Student: The target is a bacterial hydrolase, with this sequence: MIVYVDVDDTLVRSFGSKQIAMSHTQEYVRKLKEAGASLYCWSSGGAEYARRVATEAGLADCFIAYLPKPQVLVDDVLVENWELQQLHPNECRSQAGDELLAAISGTCR

The starting minibinder is: GNASERNEQAMKLLRAVKLTLAEQPENPELPGITKDLIADIKRDMKKVKAAGDPEDLAQLESVVAELEGLRKRMLQ

Modelled complex:
């Protein structure tokens, strides 16, 4: 399963030049990797920013690649019609987060 | 202008503190970061006061008051 993970307000919280880890989400990223997800990290701050933050968090081994978030998509299918699930970072410890882990590992239902 | 940008930044920082307190109420770094943010905003208030913009000053005073209240809760 392909999973994109955001940086700001997902892996870290920024306070000017300082950042605090969002440890529950960072731990969940490790669980997604262990479950066999194909993980990509993306940010409005760009690919190099995403790579640096993930590396500093010790998560570089979890991600296949780093991307900027797009402002324009050239695609014949509207994004609203994509088969896409969005999990809020606060749901990582919830039943929804557990069900996603189970679905990735092939233990459905 | 510059005063509007300072107020927007202060409001963003207040929101970040509120969100982090809700997510990680016992985070040991949050009280110190909040204290530093209060100090930074108070320095900006001196510049705004010198420029004579009382509405922008009042917005920053409100942000500082909220941050001080949140920090008190963190330390309880």
């Amino acid at each position: 399963m392909i999973v994109y993970v955001d940086v700001d307000d997902t892996l870290v919280r920024s306070f000017g030049s300082k950042q605090i880890a969002m440890s529950h989400t960072q731990e969940y990223v490790r669980k997604l990797k262990e479950a066999g997800a194909s993980l990509y990290c993306w940010s409005s701050g760009g690919a190099e920013y995403a790579r640096r933050v993930a590396t500093e968090a010790g998560l570089a081994d979890c991600f296949i690649a780093y991307l900027p978030k797009p402002q324009v998509l050239v695609d014949d299918v509207l994004v609203e019609n994509w088969e896409l699930q969005q999990l809020h970072p606060n749901e990582c410890r919830s039943q929804a987060g557990d069900e996603l882990l189970a679905a990735i590992s092939g233990t459905c239902r | 202008g510059n005063a509007s940008e300072r107020n927007e930044q202060a409001m963003k920082l207040l929101r970040a503190v509120k969100l982090t307190l809700a997510e990680q109420p016992e985070n040991p770094e949050l009280p110190g970061i909040t204290k530093d943010l209060i100090a930074d905003i108070k320095r900006d208030m001196k510049k705004v006061k010198a420029a004579g913009d009382p509405e922008d000053l009042a917005q920053l005073e409100s942000v500082v008051a909220e941050l001080e209240g949140l920090r008190k809760r963190m330390l309880q």

Tutor: Every structure and change in binding described here is computed, not measured.

Student: What does Leu19Lys/Glu23Lys do to the starting design, our first template?

Tutor: It is expected to hurt. In the binder's first helix, Leu19 rests against the target's Arg13 and Glu23 forms a salt bridge with it. The variant has no reliable pose, but two lysines beside that arginine would plausibly replace attraction with repulsion.

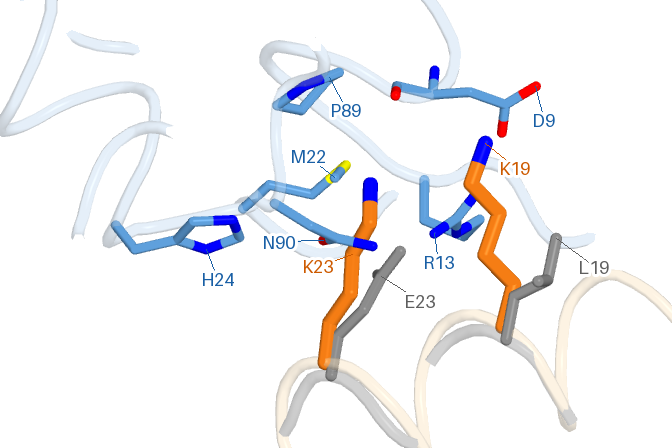
Leu19Lys/Glu23Lys overlaid on the template's pose near the target's Arg13, with old side chains gray, new ones orange and target residues blue. The close-ups each come from a single predicted structure, whose polar contacts are dashed; only those that persist from model to model count as bonds in the text.

Student: How about Leu19Trp/Asp36Ile?

Tutor: This pair is expected to hurt, and its placement is uncertain. Asp36, in the binder's second helix, pairs with the target's Lys18, which uncharged isoleucine cannot do. Tryptophan also adds bulk beside the target's Arg13. Either swap could be responsible.

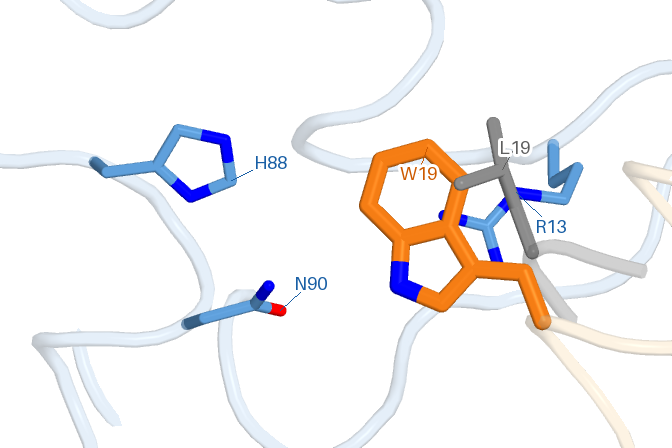
Leu19Trp near the target's Arg13, His88 and Asn90.

Student: And Leu19Trp/Glu23Ile?

Tutor: Expect it to hurt badly. No dependable pose emerges, though isoleucine necessarily gives up Glu23's salt bridge to the target's Arg13. Changing two of that arginine's partners at once may leave it poorly held.

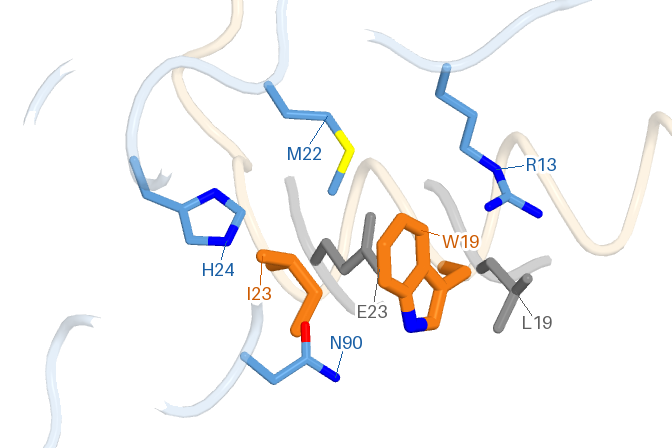
Leu19Trp/Glu23Ile near the target's Arg13, Met22, His24 and Asn90.

Student: What happens with Thr20Tyr/Leu30Tyr?

Tutor: It is expected to hurt a great deal. The binder's Thr20 and Leu30 touch the target's Phe15 from different helices, and Thr20 also hydrogen-bonds to the target's Arg13. Two large rings may overcrowd this space, but the model cannot settle on a pose to show it.

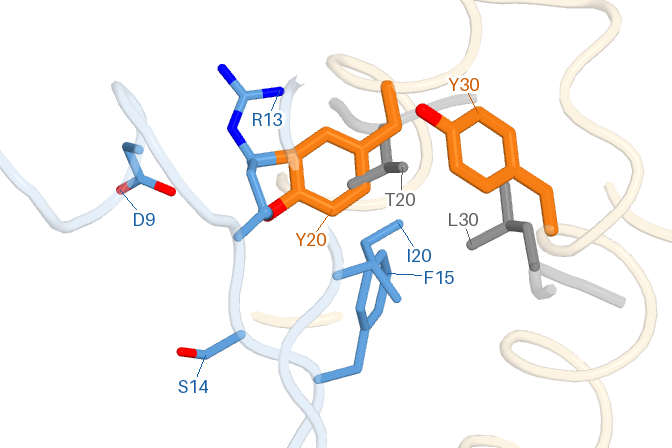
Thr20Tyr/Leu30Tyr near the target's Arg13, Phe15 and Ile20.

Student: What about Leu19Trp/Leu37Lys?

Tutor: That should hurt severely, and the complex is again poorly defined. Leu37, in the binder's second helix, only grazes the target's Phe15, and lysine would bring a charge toward this nonpolar patch. Leu19Trp has now lost ground with different companions, which makes it suspect, though it is never tried alone.

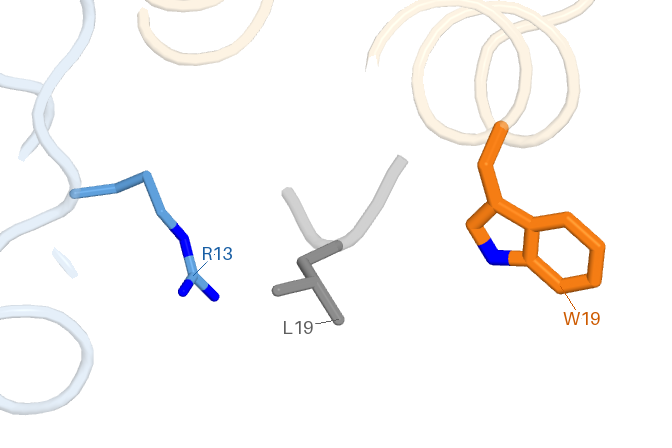
Leu19Trp overlaid on the template's pose beside the target's Arg13.

Student: How does Met11Val/Leu37Val fare?

Tutor: It is expected to help, and becomes the template. Val37 sits against the target's Phe15, which leucine hardly reached, and the binder's Ile33 gains contact with the target's Lys18. Perhaps the shorter side chain lets the second helix settle closer. Position 11, in the first helix, has no lasting target contact before or after, but an indirect contribution remains possible.

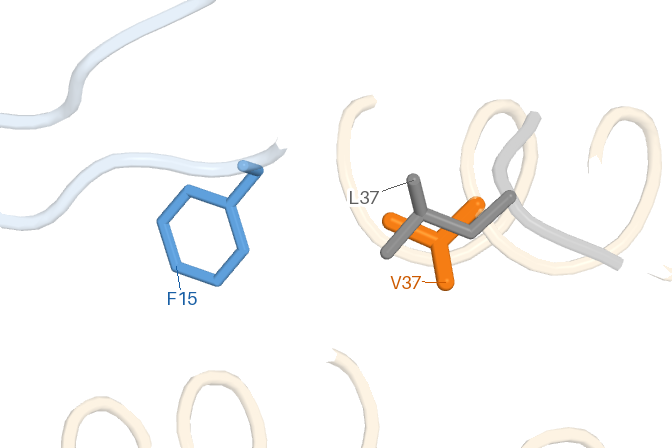
Leu37Val beside the target's Phe15.

Student: What comes of Val17Phe/Glu23Ala?

Tutor: The pair is expected to hurt considerably. In this template, Glu23 bridges to the target's Arg13, touches its His24 and makes a backbone hydrogen bond to its Arg93. Alanine removes the charge, while phenylalanine may be too big where the binder's Val17 meets the target's Phe15. Without a trustworthy pose, both explanations are inferences.

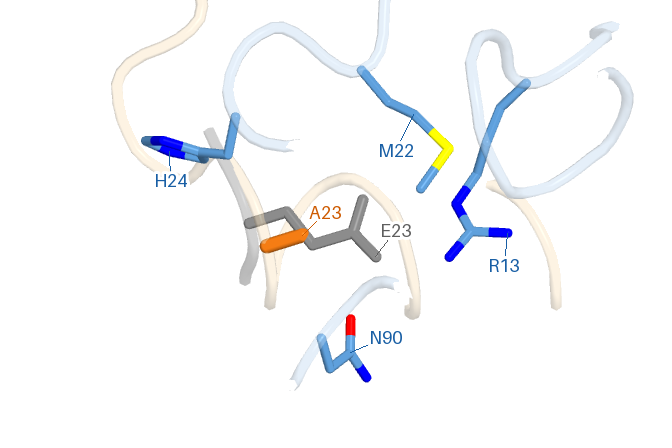
Glu23Ala near the target's Arg13, Met22, His24 and Asn90.

Student: And Thr20Tyr/Glu29Leu?

Tutor: This is expected to hurt heavily, with no clear binding arrangement. The binder's Thr20 now touches the target's Phe15 and Ile20, and Glu29, in the second helix, also lies against that isoleucine. Leucine might seem a natural partner for it, but any benefit is hidden. Both tyrosine variants at binder position 20 do poorly, suggesting limited room.

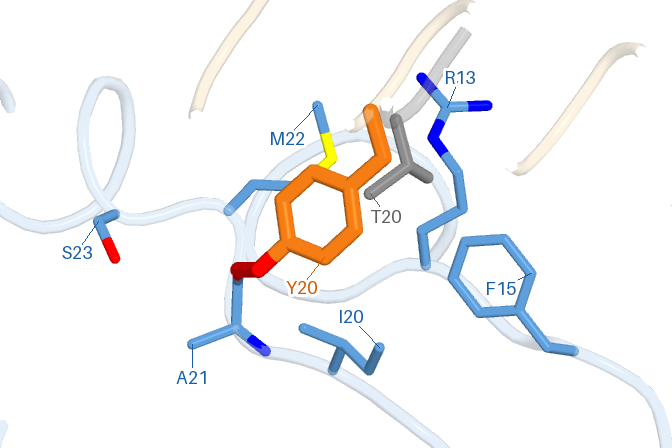
Thr20Tyr near the target's Arg13, Phe15, Ile20 and Met22.

Student: What does Asp36Glu/Glu68Gln do?

Tutor: It should help, so both swaps enter the template. Glu36 keeps the salt bridge to the target's Lys18 and now also lies along that side chain, probably thanks to its extra carbon. Position 68, in the third helix, stays out of steady contact.

Elsewhere, the binder's Thr20 leaves the target's Phe15 for Met22. The binder's Gln24 also gains contact with Met22, and moves its hydrogen bond from the backbone of the target's Ala21 to that of Ser23. The gain cannot be assigned to one swap.

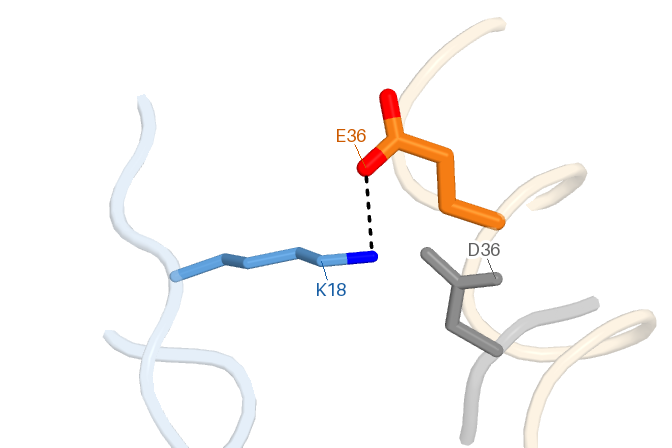
Asp36Glu beside the target's Lys18.

Student: What about Leu19Glu/Glu23Asp?

Tutor: It is expected to hurt substantially. Yet Glu19 forms a salt bridge with the target's Arg13, and Asp23 pairs with both Arg13 and Arg93. In exchange, Leu19's nonpolar contact goes, as does Glu23's contact with the target's Asn90. The binder's Thr20 and Gln24 both lose the target's Met22, and Gln24's hydrogen bond returns to Ala21. The added bridges may not repay the lost packing and the cost of taking charges out of water.

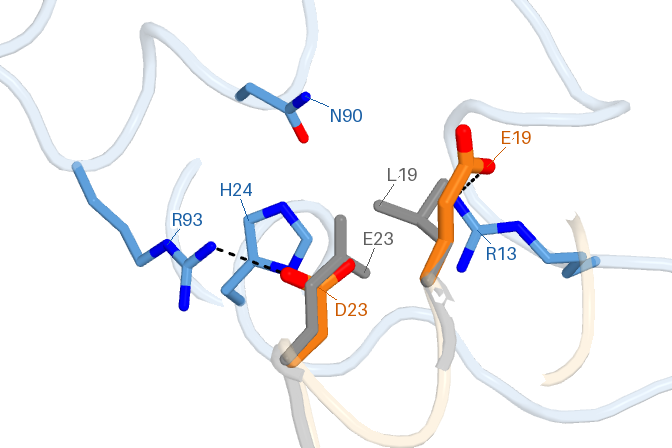
Leu19Glu/Glu23Asp near the target's Arg13, His24, Asn90 and Arg93, with the old binder overlaid on the new pose.

Student: How does Leu13Val/Asp40Pro turn out?

Tutor: Expect it to hurt sharply, leaving the pose unresolved. Leu13, in the binder's first helix, contacts the target's Phe15, and valine may fall short. Asp40 forms another salt bridge to the target's Lys18. Proline removes that charge and, lacking a backbone amide hydrogen, could distort the second helix.

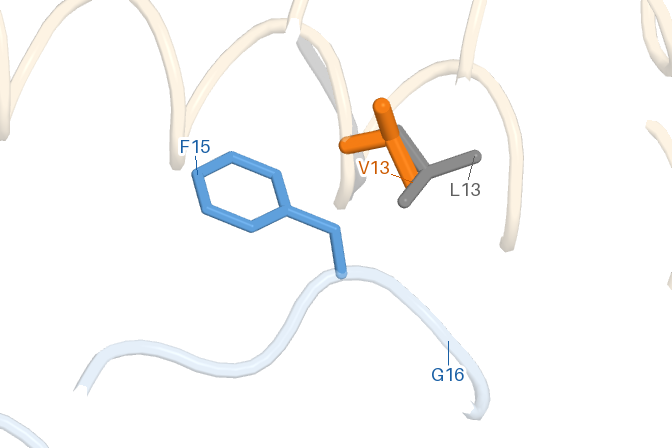
Leu13Val overlaid on the template's pose near the target's Phe15 and Gly16.

Student: And Ala16Ile/Thr20Trp?

Tutor: Together they are expected to hurt greatly. The binder's Ala16 lies against the target's Phe15, while Thr20 hydrogen-bonds to the target's Arg13 and touches its Met22. No convincing pose results, but enlarging residues one helical turn apart could push the first helix off the target.

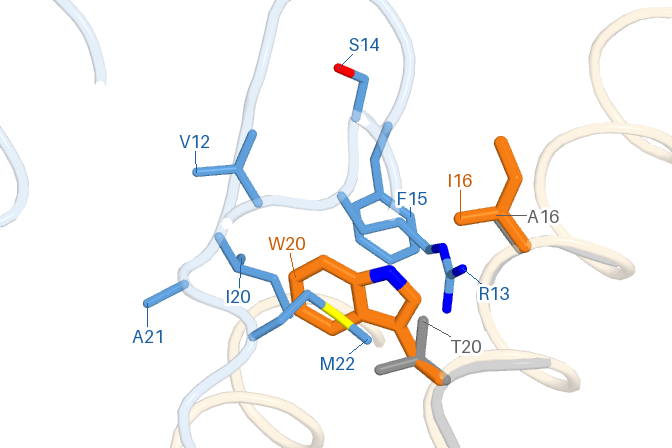
Ala16Ile/Thr20Trp overlaid on the template's pose near the target's Arg13, Phe15 and Met22.

Student: What happens with Ala16Pro/Glu29Lys?

Tutor: This one should hurt markedly, and its contacts cannot be read with confidence. Proline could kink the first helix where it meets the target's Phe15. Lysine reverses the charge next to the target's Ile20, on a surface that already carries positive residues.

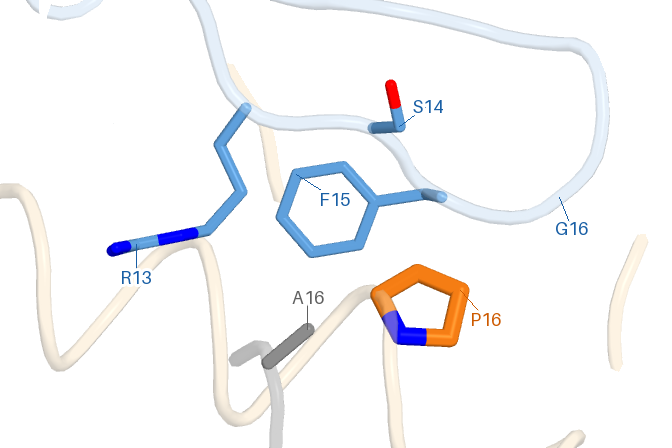
Ala16Pro overlaid on the template's pose near the target's Arg13, Ser14, Phe15 and Gly16.

Student: What does Gln24Thr/Glu29Asp do?

Tutor: It is expected to help, and the template takes both swaps. Gln24, in the loop after the binder's first helix, touches the target's Met22 and His24 and hydrogen-bonds to Thr25 and the backbone of Ser23 and His24. Threonine keeps only the packing against His24, while the binder's Asp29 still touches the target's Ile20.

However, the target's Arg93 gains a salt bridge from the binder's Glu26 and a backbone hydrogen bond from Glu23. The shorter side chains may let the loop sit better, apparently outweighing the lost bonds and a new close approach of like charges, the binder's Arg43 and the target's Lys18.

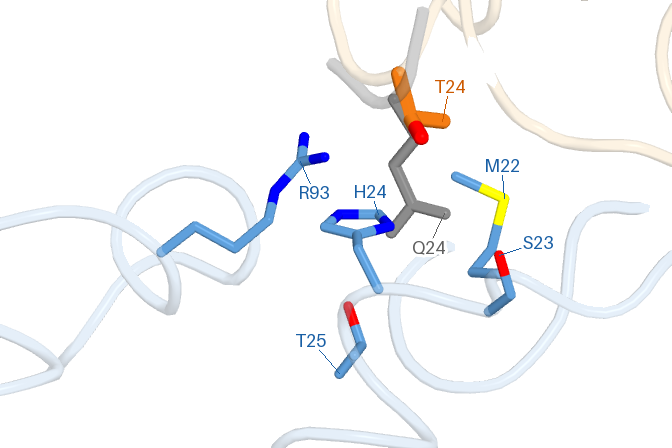
Gln24Thr near the target's Met22, Ser23, His24, Thr25 and Arg93.

Student: How about Gln9Lys/Thr24Gln?

Tutor: It is expected to hurt a lot. The restored Gln24 bonds to the backbone of the target's Ala21 instead of resting on His24. Both links to the target's Arg93 vanish, as does the contact between the binder's Thr20 and the target's Met22, although the binder's Ala16 gains contact with the target's Arg13. This supports threonine in the loop, but Lys9, in the first helix, may share the blame: it adds positive charge and loses glutamine's faint contact with the target's Gly16.

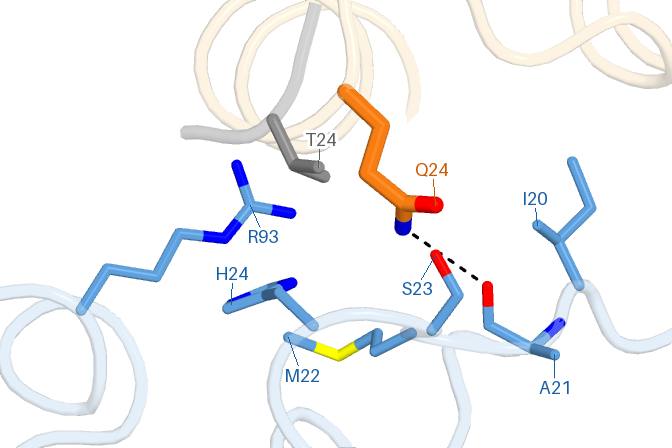
Thr24Gln near the target's Ala21, Met22, His24 and Arg93.

Student: And Leu13His/Ala58Lys?

Tutor: That pair is expected to hurt. The binder's His13 still touches the target's Phe15, and position 58, in the third helix, has no steady contact either way. The binder's Ala16 gains contact with the target's Arg13, and Arg43 no longer crowds the target's Lys18, so the contacts do not explain the loss. Polar histidine may simply suit a phenyl ring less well than leucine.

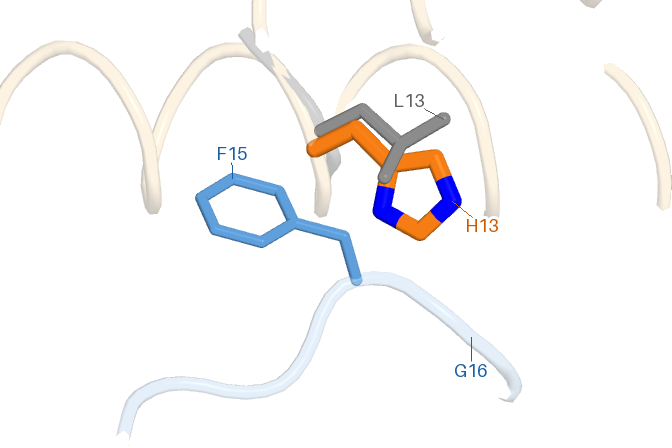
Leu13His near the target's Phe15 and Gly16.

Student: Which design comes out best overall?

Tutor: The one carrying Met11Val/Gln24Thr/Glu29Asp/Asp36Glu/Leu37Val/Glu68Gln. It has a confidently modelled interface and is predicted to bind far better than the start. Its sequence is: GNASERNEQAVKLLRAVKLTLAETPENPDLPGITKEVIADIKRDMKKVKAAGDPEDLAQLESVVAELQGLRKRMLQ

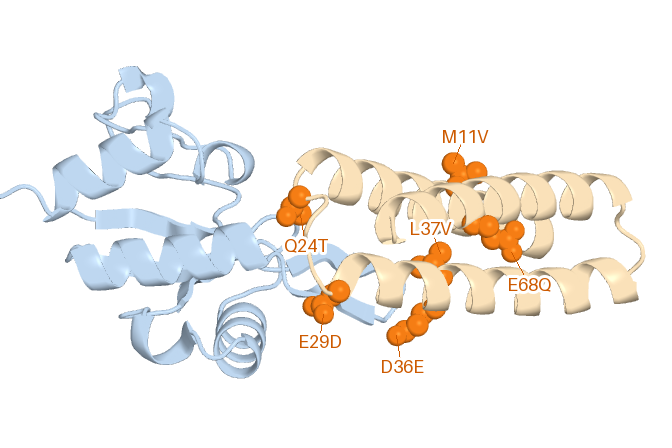
The final complex, with the target pale blue, the binder pale orange and side chains that differ from the start as orange spheres.

Student: So what does this target want from a binder?

Tutor: The predictions favor a nonpolar cradle for the target's Phe15, built from the binder's Leu13, Ala16, Val17, Ile33 and Val37, with acidic partners for the surrounding positive residues. Binder Glu23 pairs with the target's Arg13, Glu26 with Arg93, and Glu36 and Asp40 with Lys18.

They also favor leucine at binder position 19 against the target's Arg13, and compact side chains nearby: Thr20 against the target's Arg13 and Met22, Thr24 against its His24, and Asp29 against its Ile20.

They disfavor bulkier residues at binder positions 16, 17, 19 and 20, prolines within the contacting helices, removing the acids or adding lysines at the interface, and trading packing for extra salt bridges. Since every trial combines swaps, these preferences are firmer as a pattern than for any single position.